Q: How does a binder cover a helical surface where greasy and aromatic side chains lie among charged and polar ones? That is the problem posed by this site on the VapC45 PIN like domain-containing protein from Burkholderiales.

The target sequence is: MKFFFDNNLSLHLAAGIRELCKGSHSIATEVIHLKERFPPATPDHEWIPSLGQEGGWAVISQDGLRKNDLEREALRKSGLMVFVLSKQWSDHKYWDKAQNLVRWWPAIEDYVTRVQGGAAVRVPWRMNGRFEQIRL

The starting minibinder, of 90 residues, is: DEEIEVERMDFMGRPLVEARKGDKRLLYVPKERDGERVVFVLVEVRDKLSLALFREDGTVVHSASDGDPEVEEEALAFAREALEFVRRNR

A: It has to shield the nonpolar surface from water while finding partners for any polar groups it buries. This binder approaches with a sheet of strands and their loops. All structures here, and all verdicts on stronger or weaker binding, are computed rather than measured.

Q: The first design makes Phe11Gln and Leu27Glu. On binder strand 1, Phe11 rests against target Leu20, Cys21, Val102 and Trp105; on strand 3, Leu27 meets target Leu20 and Trp95. Do these substitutions impair binding?

A: Yes, predicted binding is impaired, and the start remains the running best. The variant cannot be placed reliably on the target, probably because an amide and a carboxylate are costly to bury against nonpolar side chains.

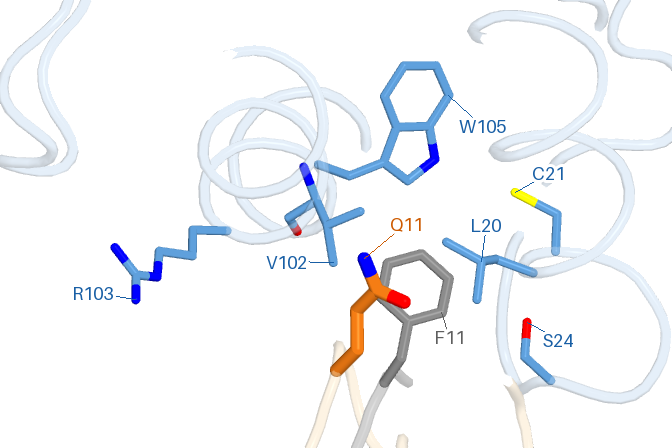
Phe11Gln is laid onto the earlier pose, with the old side chain gray, the new one orange, and target residues including Leu20, Val102 and Trp105 blue. Here and below, any dashes link polar atoms that lie close in one sampled model; some don't hold up in repeat predictions, and the text doesn't count them.

Q: Binder Glu44, on strand 4, touches target Trp95, and Ala64, on strand 6, touches target His12. Would Glu44His with Ala64Ser be a gain or a loss?

A: A large predicted gain, making this the running best. His44 lies against target Tyr94 and Trp95, while Ser64 and the backbone of binder Ser65 hydrogen-bond to target His12. Binder Asp47 trades its salt bridge with target Lys93 for a hydrogen bond to the target's Tyr94 backbone. Better polar pairing may help, though neither substitution can be credited alone.

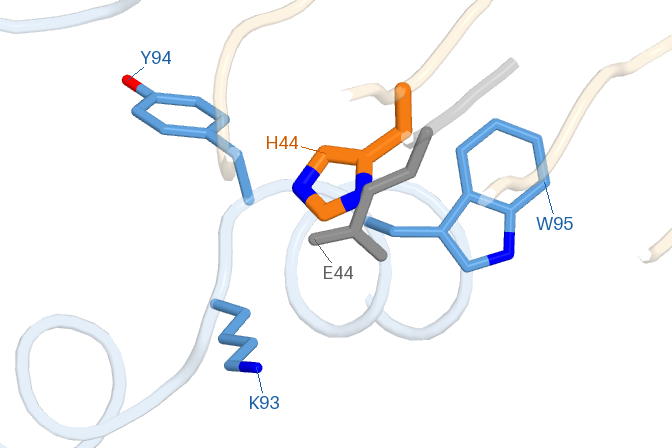
Glu44His is shown with target Lys93, Tyr94 and Trp95.

Q: Binder Lys31, on strand 3, forms a salt bridge with target Glu19 near the like-charged Lys22. Phe40, on strand 4, covers target Gly16 and Glu19. With Lys31Tyr and Phe40Trp, does the binder become less sticky?

A: Yes, it is predicted to be far less sticky. Tyr31 hydrogen-bonds to target Glu19 and Trp40 also reaches target Leu20, but binder Asp47 loses its contacts. The missing charge pair or the bulkier ring could be responsible.

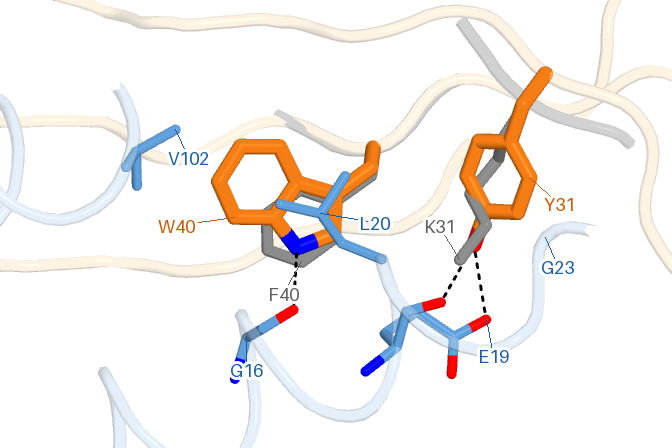
Lys31Tyr and Phe40Trp appear near target Gly16, Glu19 and Leu20, with the old binder laid onto the new pose.

Q: On binder strand 6, Ser64 and the Ser65 backbone both hydrogen-bond to target His12. Is Ser64Ala with Ser65Asn favourable or unfavourable?

A: Strongly unfavourable, as modelled. Ala64 still touches target His12 and Asn65 only grazes it, with both hydrogen bonds gone. This suggests that the histidine benefits from polar partners.

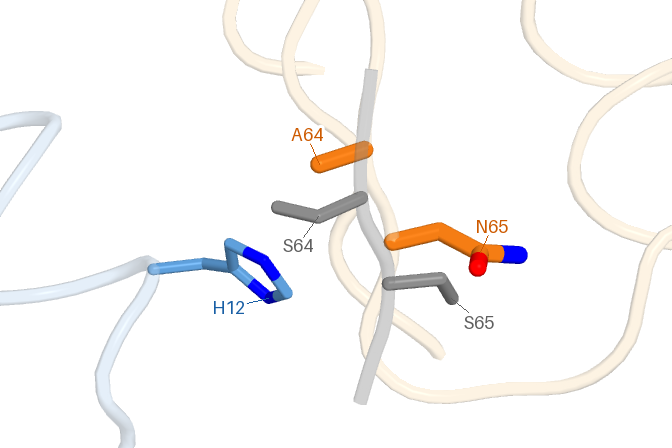
Ser64Ala and Ser65Asn are shown with target His12.

Q: Binder His44 lies against target Tyr94 and Trp95, and Leu51, on strand 5, against target His12. Is His44Asn with Leu51Phe likely to gain or lose affinity?

A: It is predicted to gain affinity and becomes the running best, retaining Ser64. Asn44 keeps only the contact with target Trp95, while Phe51 spans target His12 and Ala15. Binder Phe40 now reaches target Ala15, and binder Leu49 reaches target Trp95. Broader packing is a plausible reason, with the credit unresolved.

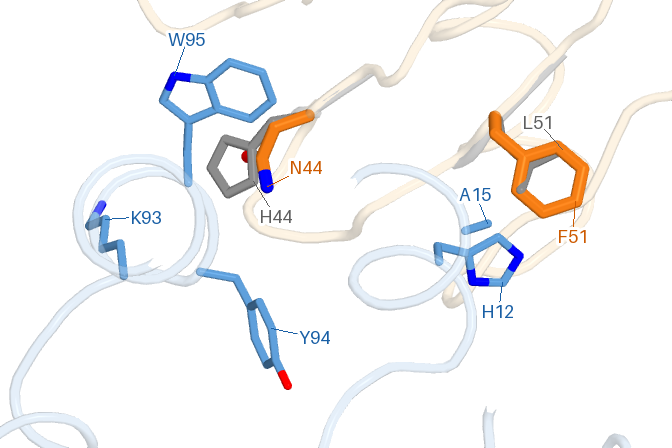
His44Asn and Leu51Phe are shown with target His12, Ala15, Tyr94 and Trp95.

Q: Binder Arg14, on strand 2, hydrogen-bonds to the target backbone at Glu19 and Lys22 and lies along Gly23 and Ser24. Asn44 touches target Trp95. Does Arg14Tyr with Asn44Leu impair binding?

A: Yes, predicted binding is severely impaired. Tyr14 bonds to the backbone of target Gly23 instead, and Leu44 still meets target Trp95. Tyrosine probably cannot replace arginine's ability to serve several carbonyls at once.

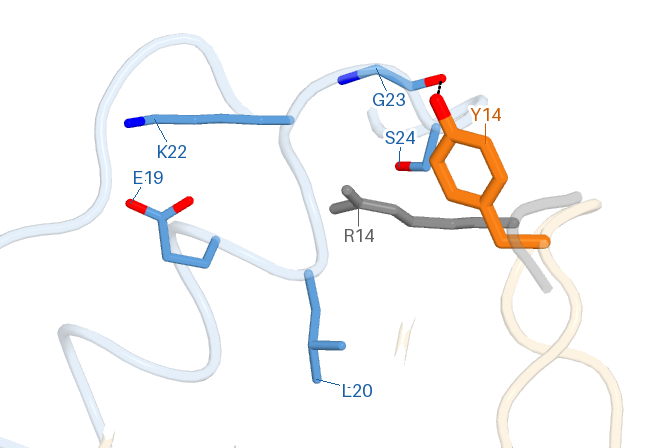
Arg14Tyr is shown with target Glu19, Lys22, Gly23 and Ser24.

Q: Binder Glu18, on strand 2, hydrogen-bonds to target Trp95 and Gln99. Asp47, in a binder loop, touches target Lys93 and bonds to the Tyr94 backbone. Would Glu18Phe with Asp47Gly be a gain or a loss?

A: A large computed loss. Phe18 leans on target Gln99 and Val102, Gly47 makes no lasting contact, and the binder shifts, breaking its salt bridge to target Glu19. The lost hydrogen bonds may have held the sheet in position.

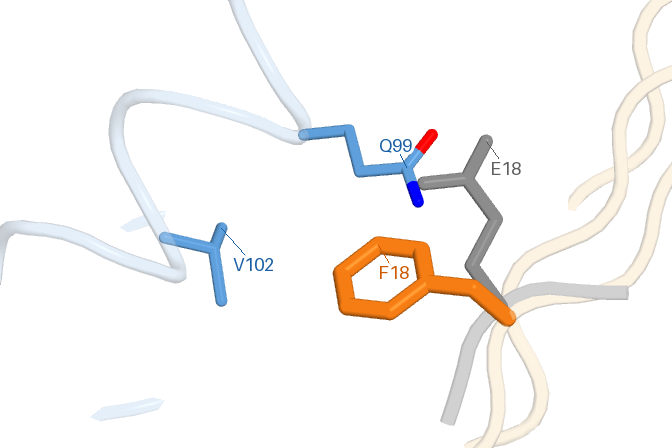
Glu18Phe appears near target Gln99 and Val102, with the old binder laid onto the new pose.

Q: Gly13, in a binder loop, just brushes target His25, while Ser64 bonds to target His12. With Gly13Ala and Ser64Asp, does the binder become less sticky?

A: Yes, far less sticky in the prediction. Neither new residue holds a contact, and the binder moves, drawing its Phe11 off target Leu20 and Cys21. A carboxylate may fit poorly where the hydroxyl sat, or the loop may need glycine's flexibility.

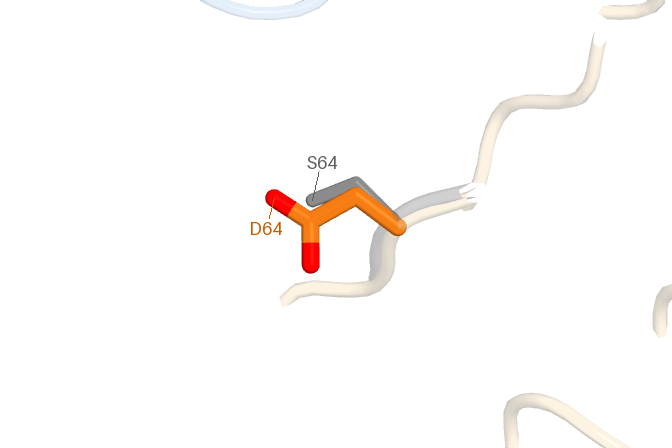
Ser64Asp is shown with the old binder laid onto the new pose.

Q: Binder Val29, on strand 3, skims target Glu19 and Leu20, and Phe51 covers target His12 and Ala15. Is Val29Asn with Phe51Thr favourable or unfavourable?

A: Unfavourable for predicted binding. Asn29 meets target Leu20, but Thr51 reaches only target His12, and binder Arg14 loses its bonds to the target backbone. Threonine may be too small to cover this patch.

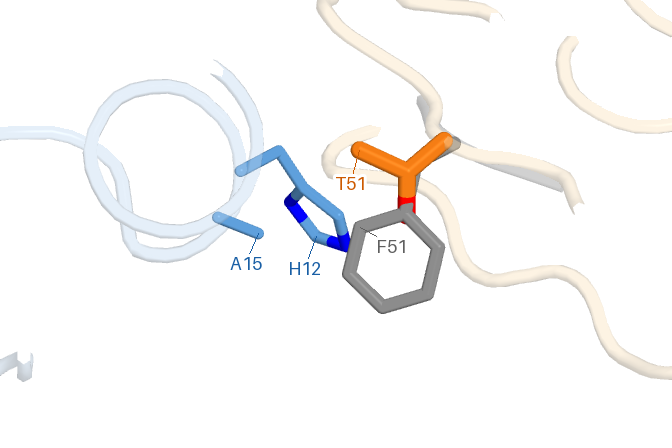
Phe51Thr is shown with target His12 and Ala15.

Q: Binder Glu18 bonds to target Trp95 and Gln99, and Arg25, on binder strand 3, lies against that tryptophan. Is Glu18Asp with Arg25His likely to gain or lose affinity?

A: It is expected to lose a great deal. Asp18 keeps target Gln99 and gains a salt bridge with Arg103 but leaves Trp95, to which binder His25 now hydrogen-bonds. Binder Leu27 comes off target Leu20. Side-chain reach may matter more here than an added charge pair.

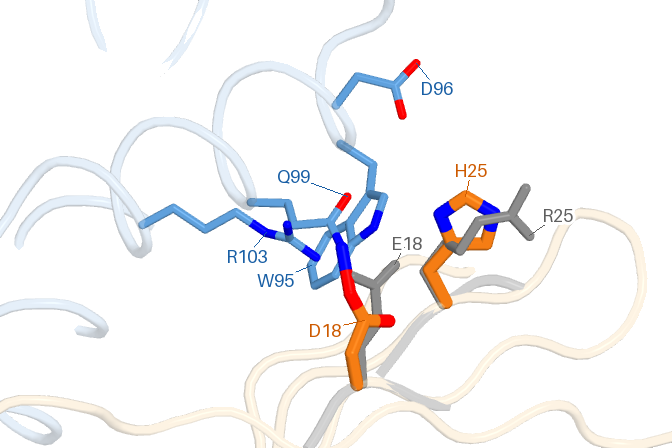
Glu18Asp and Arg25His appear near target Trp95, Gln99 and Arg103, with the old binder laid onto the new pose.

Q: Binder Leu16, on strand 2, contacts target Leu20, and Leu42, on strand 4, contacts target His12 and Trp95. Does Leu16Val with Leu42Ile impair binding?

A: Yes, modelled binding falls sharply. Val16 scarcely reaches target Leu20, and Ile42 sits against target Gly16 instead of leucine's partners. Both remain hydrophobic but branch nearer the backbone, so shape is the likely problem.

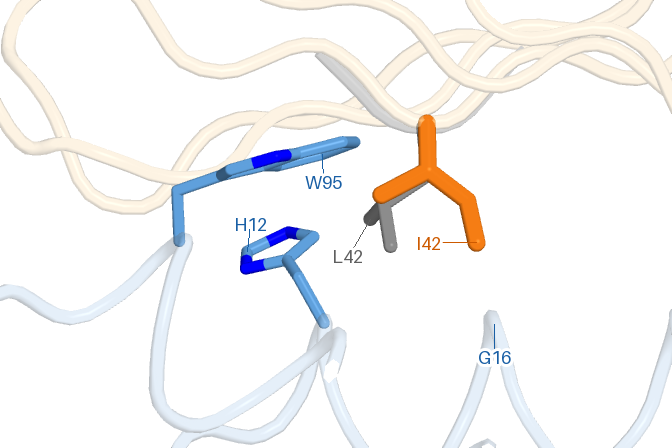
Leu42Ile is shown with target His12, Gly16 and Trp95.

Q: Binder Lys31 pairs with target Glu19, and Asn44 touches target Trp95. Would Lys31Thr with Asn44Glu be a gain or a loss?

A: A large predicted loss. Thr31 hardly reaches target Glu19, while Glu44 hydrogen-bonds to the target's Trp95 backbone. New salt bridges form to target Lys93 and Asp96, but apparently do not make up for the lost pairing and other contacts.

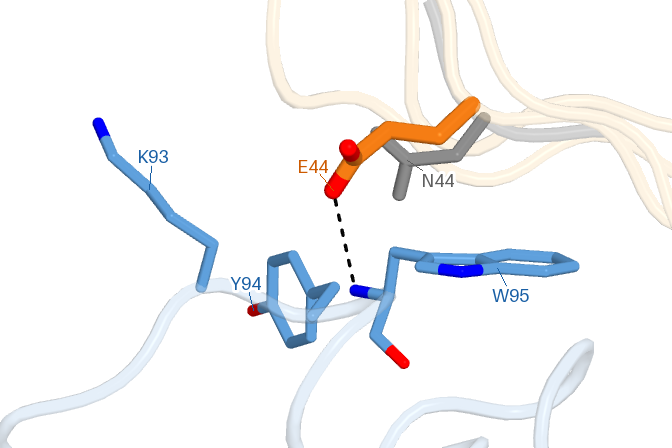
Asn44Glu is shown with target Lys93, Tyr94 and Trp95.

Q: Binder Leu49, on strand 5, nestles among target His12, Leu13, Tyr94 and Trp95, the last shared with binder Asn44. With Asn44His and Leu49Phe, does the binder become less sticky?

A: Yes, much less sticky by prediction. His44 stays on target Trp95, and Phe49 gains target Ser10 and Ala98 but loses Leu13. Since His44 featured in an earlier improvement, crowding by Phe49 seems likelier, though it is not isolated.

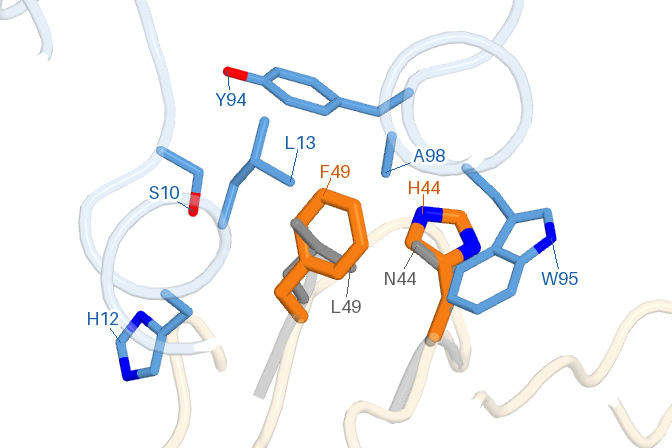
Asn44His and Leu49Phe are shown with target His12, Leu13, Tyr94 and Trp95.

Q: Binder Glu18 bonds to target Trp95 and Gln99, and Leu42 bridges target His12 and Trp95. Is Glu18Asp with Leu42Gln favourable or unfavourable?

A: Very unfavourable in the prediction, with no dependable bound arrangement. Shortening the acid and making the leucine site polar could both weaken the hold on target Trp95.

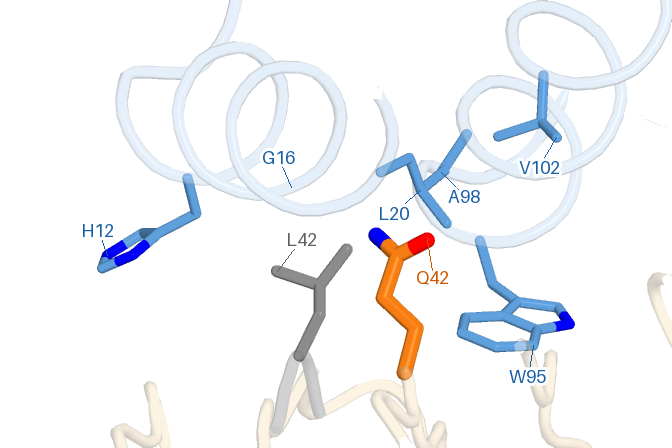
Leu42Gln is shown with target His12, Gly16, Leu20 and Trp95.

Q: Binder Phe11 sits among target Leu20, Cys21, Ser24, Val102 and Trp105, and Leu42 against target His12 and Trp95. Is Phe11Ile with Leu42Tyr likely to gain or lose affinity?

A: It is predicted to lose heavily, and its placement is too uncertain to assign contacts. Isoleucine may underfill one site while tyrosine overfills the other.

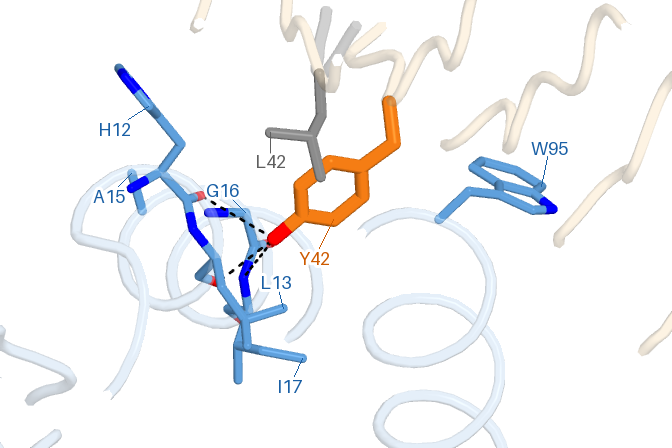
Leu42Tyr is shown with target His12, Leu13, Gly16 and Trp95.

Q: Binder Leu26, on strand 3, only grazes target Trp95, whereas Leu42 rests on target Trp95 and His12. Does Leu26Gly with Leu42Lys impair binding?

A: Yes, computed binding is greatly impaired, and no convincing complex emerges. Lysine would probably bury a charge, and glycine may destabilize the strand.

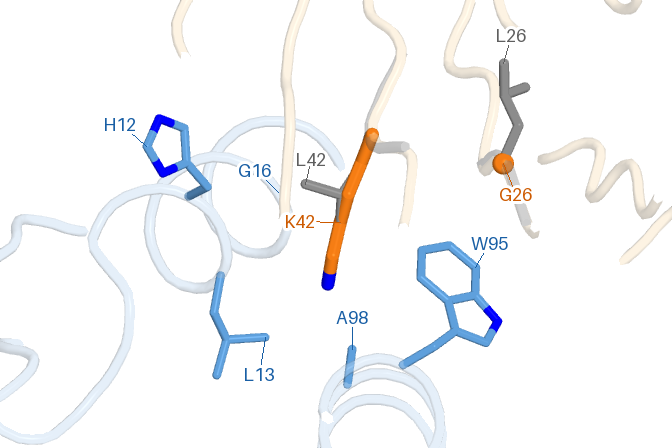
Leu26Gly and Leu42Lys are laid onto the earlier pose near target His12, Gly16 and Trp95.

Q: Binder Phe11 occupies the patch around target Leu20, Val102 and Trp105, and Arg25 flanks target Trp95. Would Phe11Met with Arg25Ile be a gain or a loss?

A: A large predicted loss, with no trustworthy contacts to explain it. Flexible methionine may be a poor replacement for a flat ring, and isoleucine lacks arginine's reach.

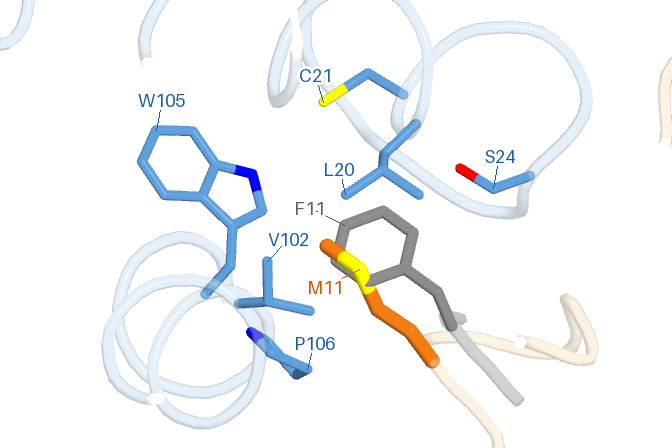
Phe11Met is shown with target Leu20, Cys21, Val102 and Trp105.

Q: Which design is best overall?

A: The one carrying Glu44Asn, Leu51Phe and Ala64Ser relative to the start. It is predicted to bind far better, with a confidently modelled interface.

Its sequence is: DEEIEVERMDFMGRPLVEARKGDKRLLYVPKERDGERVVFVLVNVRDKLSFALFREDGTVVHSSSDGDPEVEEEALAFAREALEFVRRNR

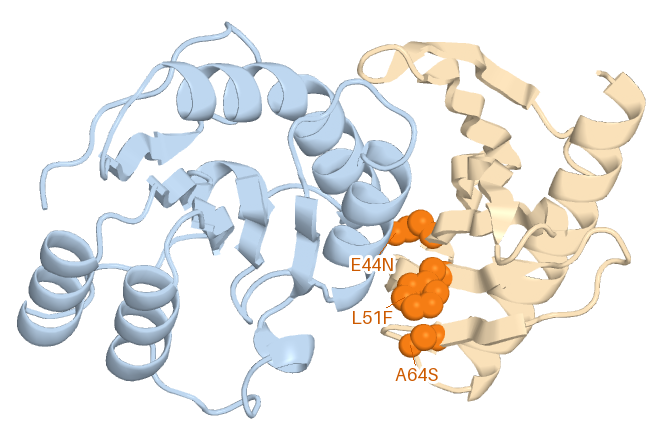
The whole complex shows the target in pale blue and the binder in pale orange, with side chains that differ from the start as orange spheres.

Q: What does this target want from a binder?

A: The substitutions come in pairs, so preferences at single positions are inferences. The predictions favor a closely fitted nonpolar centre: binder Phe11 against target Leu20, Val102 and Trp105, binder Phe51 over target His12 and Ala15, and leucines at binder positions 16, 27, 42 and 49.

Around it, they favor polar groups of suitable length: Ser64 for target His12, Glu18 for target Trp95 and Gln99, Lys31 for target Glu19, and Arg14 and Asp47 for the target backbone. Both improved designs have a polar, largely uncharged residue at binder position 44.

They disfavor polar or charged groups in the nonpolar centre, shortened hydrogen-bonding side chains, and changes of size or branching at binder positions 11, 42 and 49, even when the replacement is hydrophobic.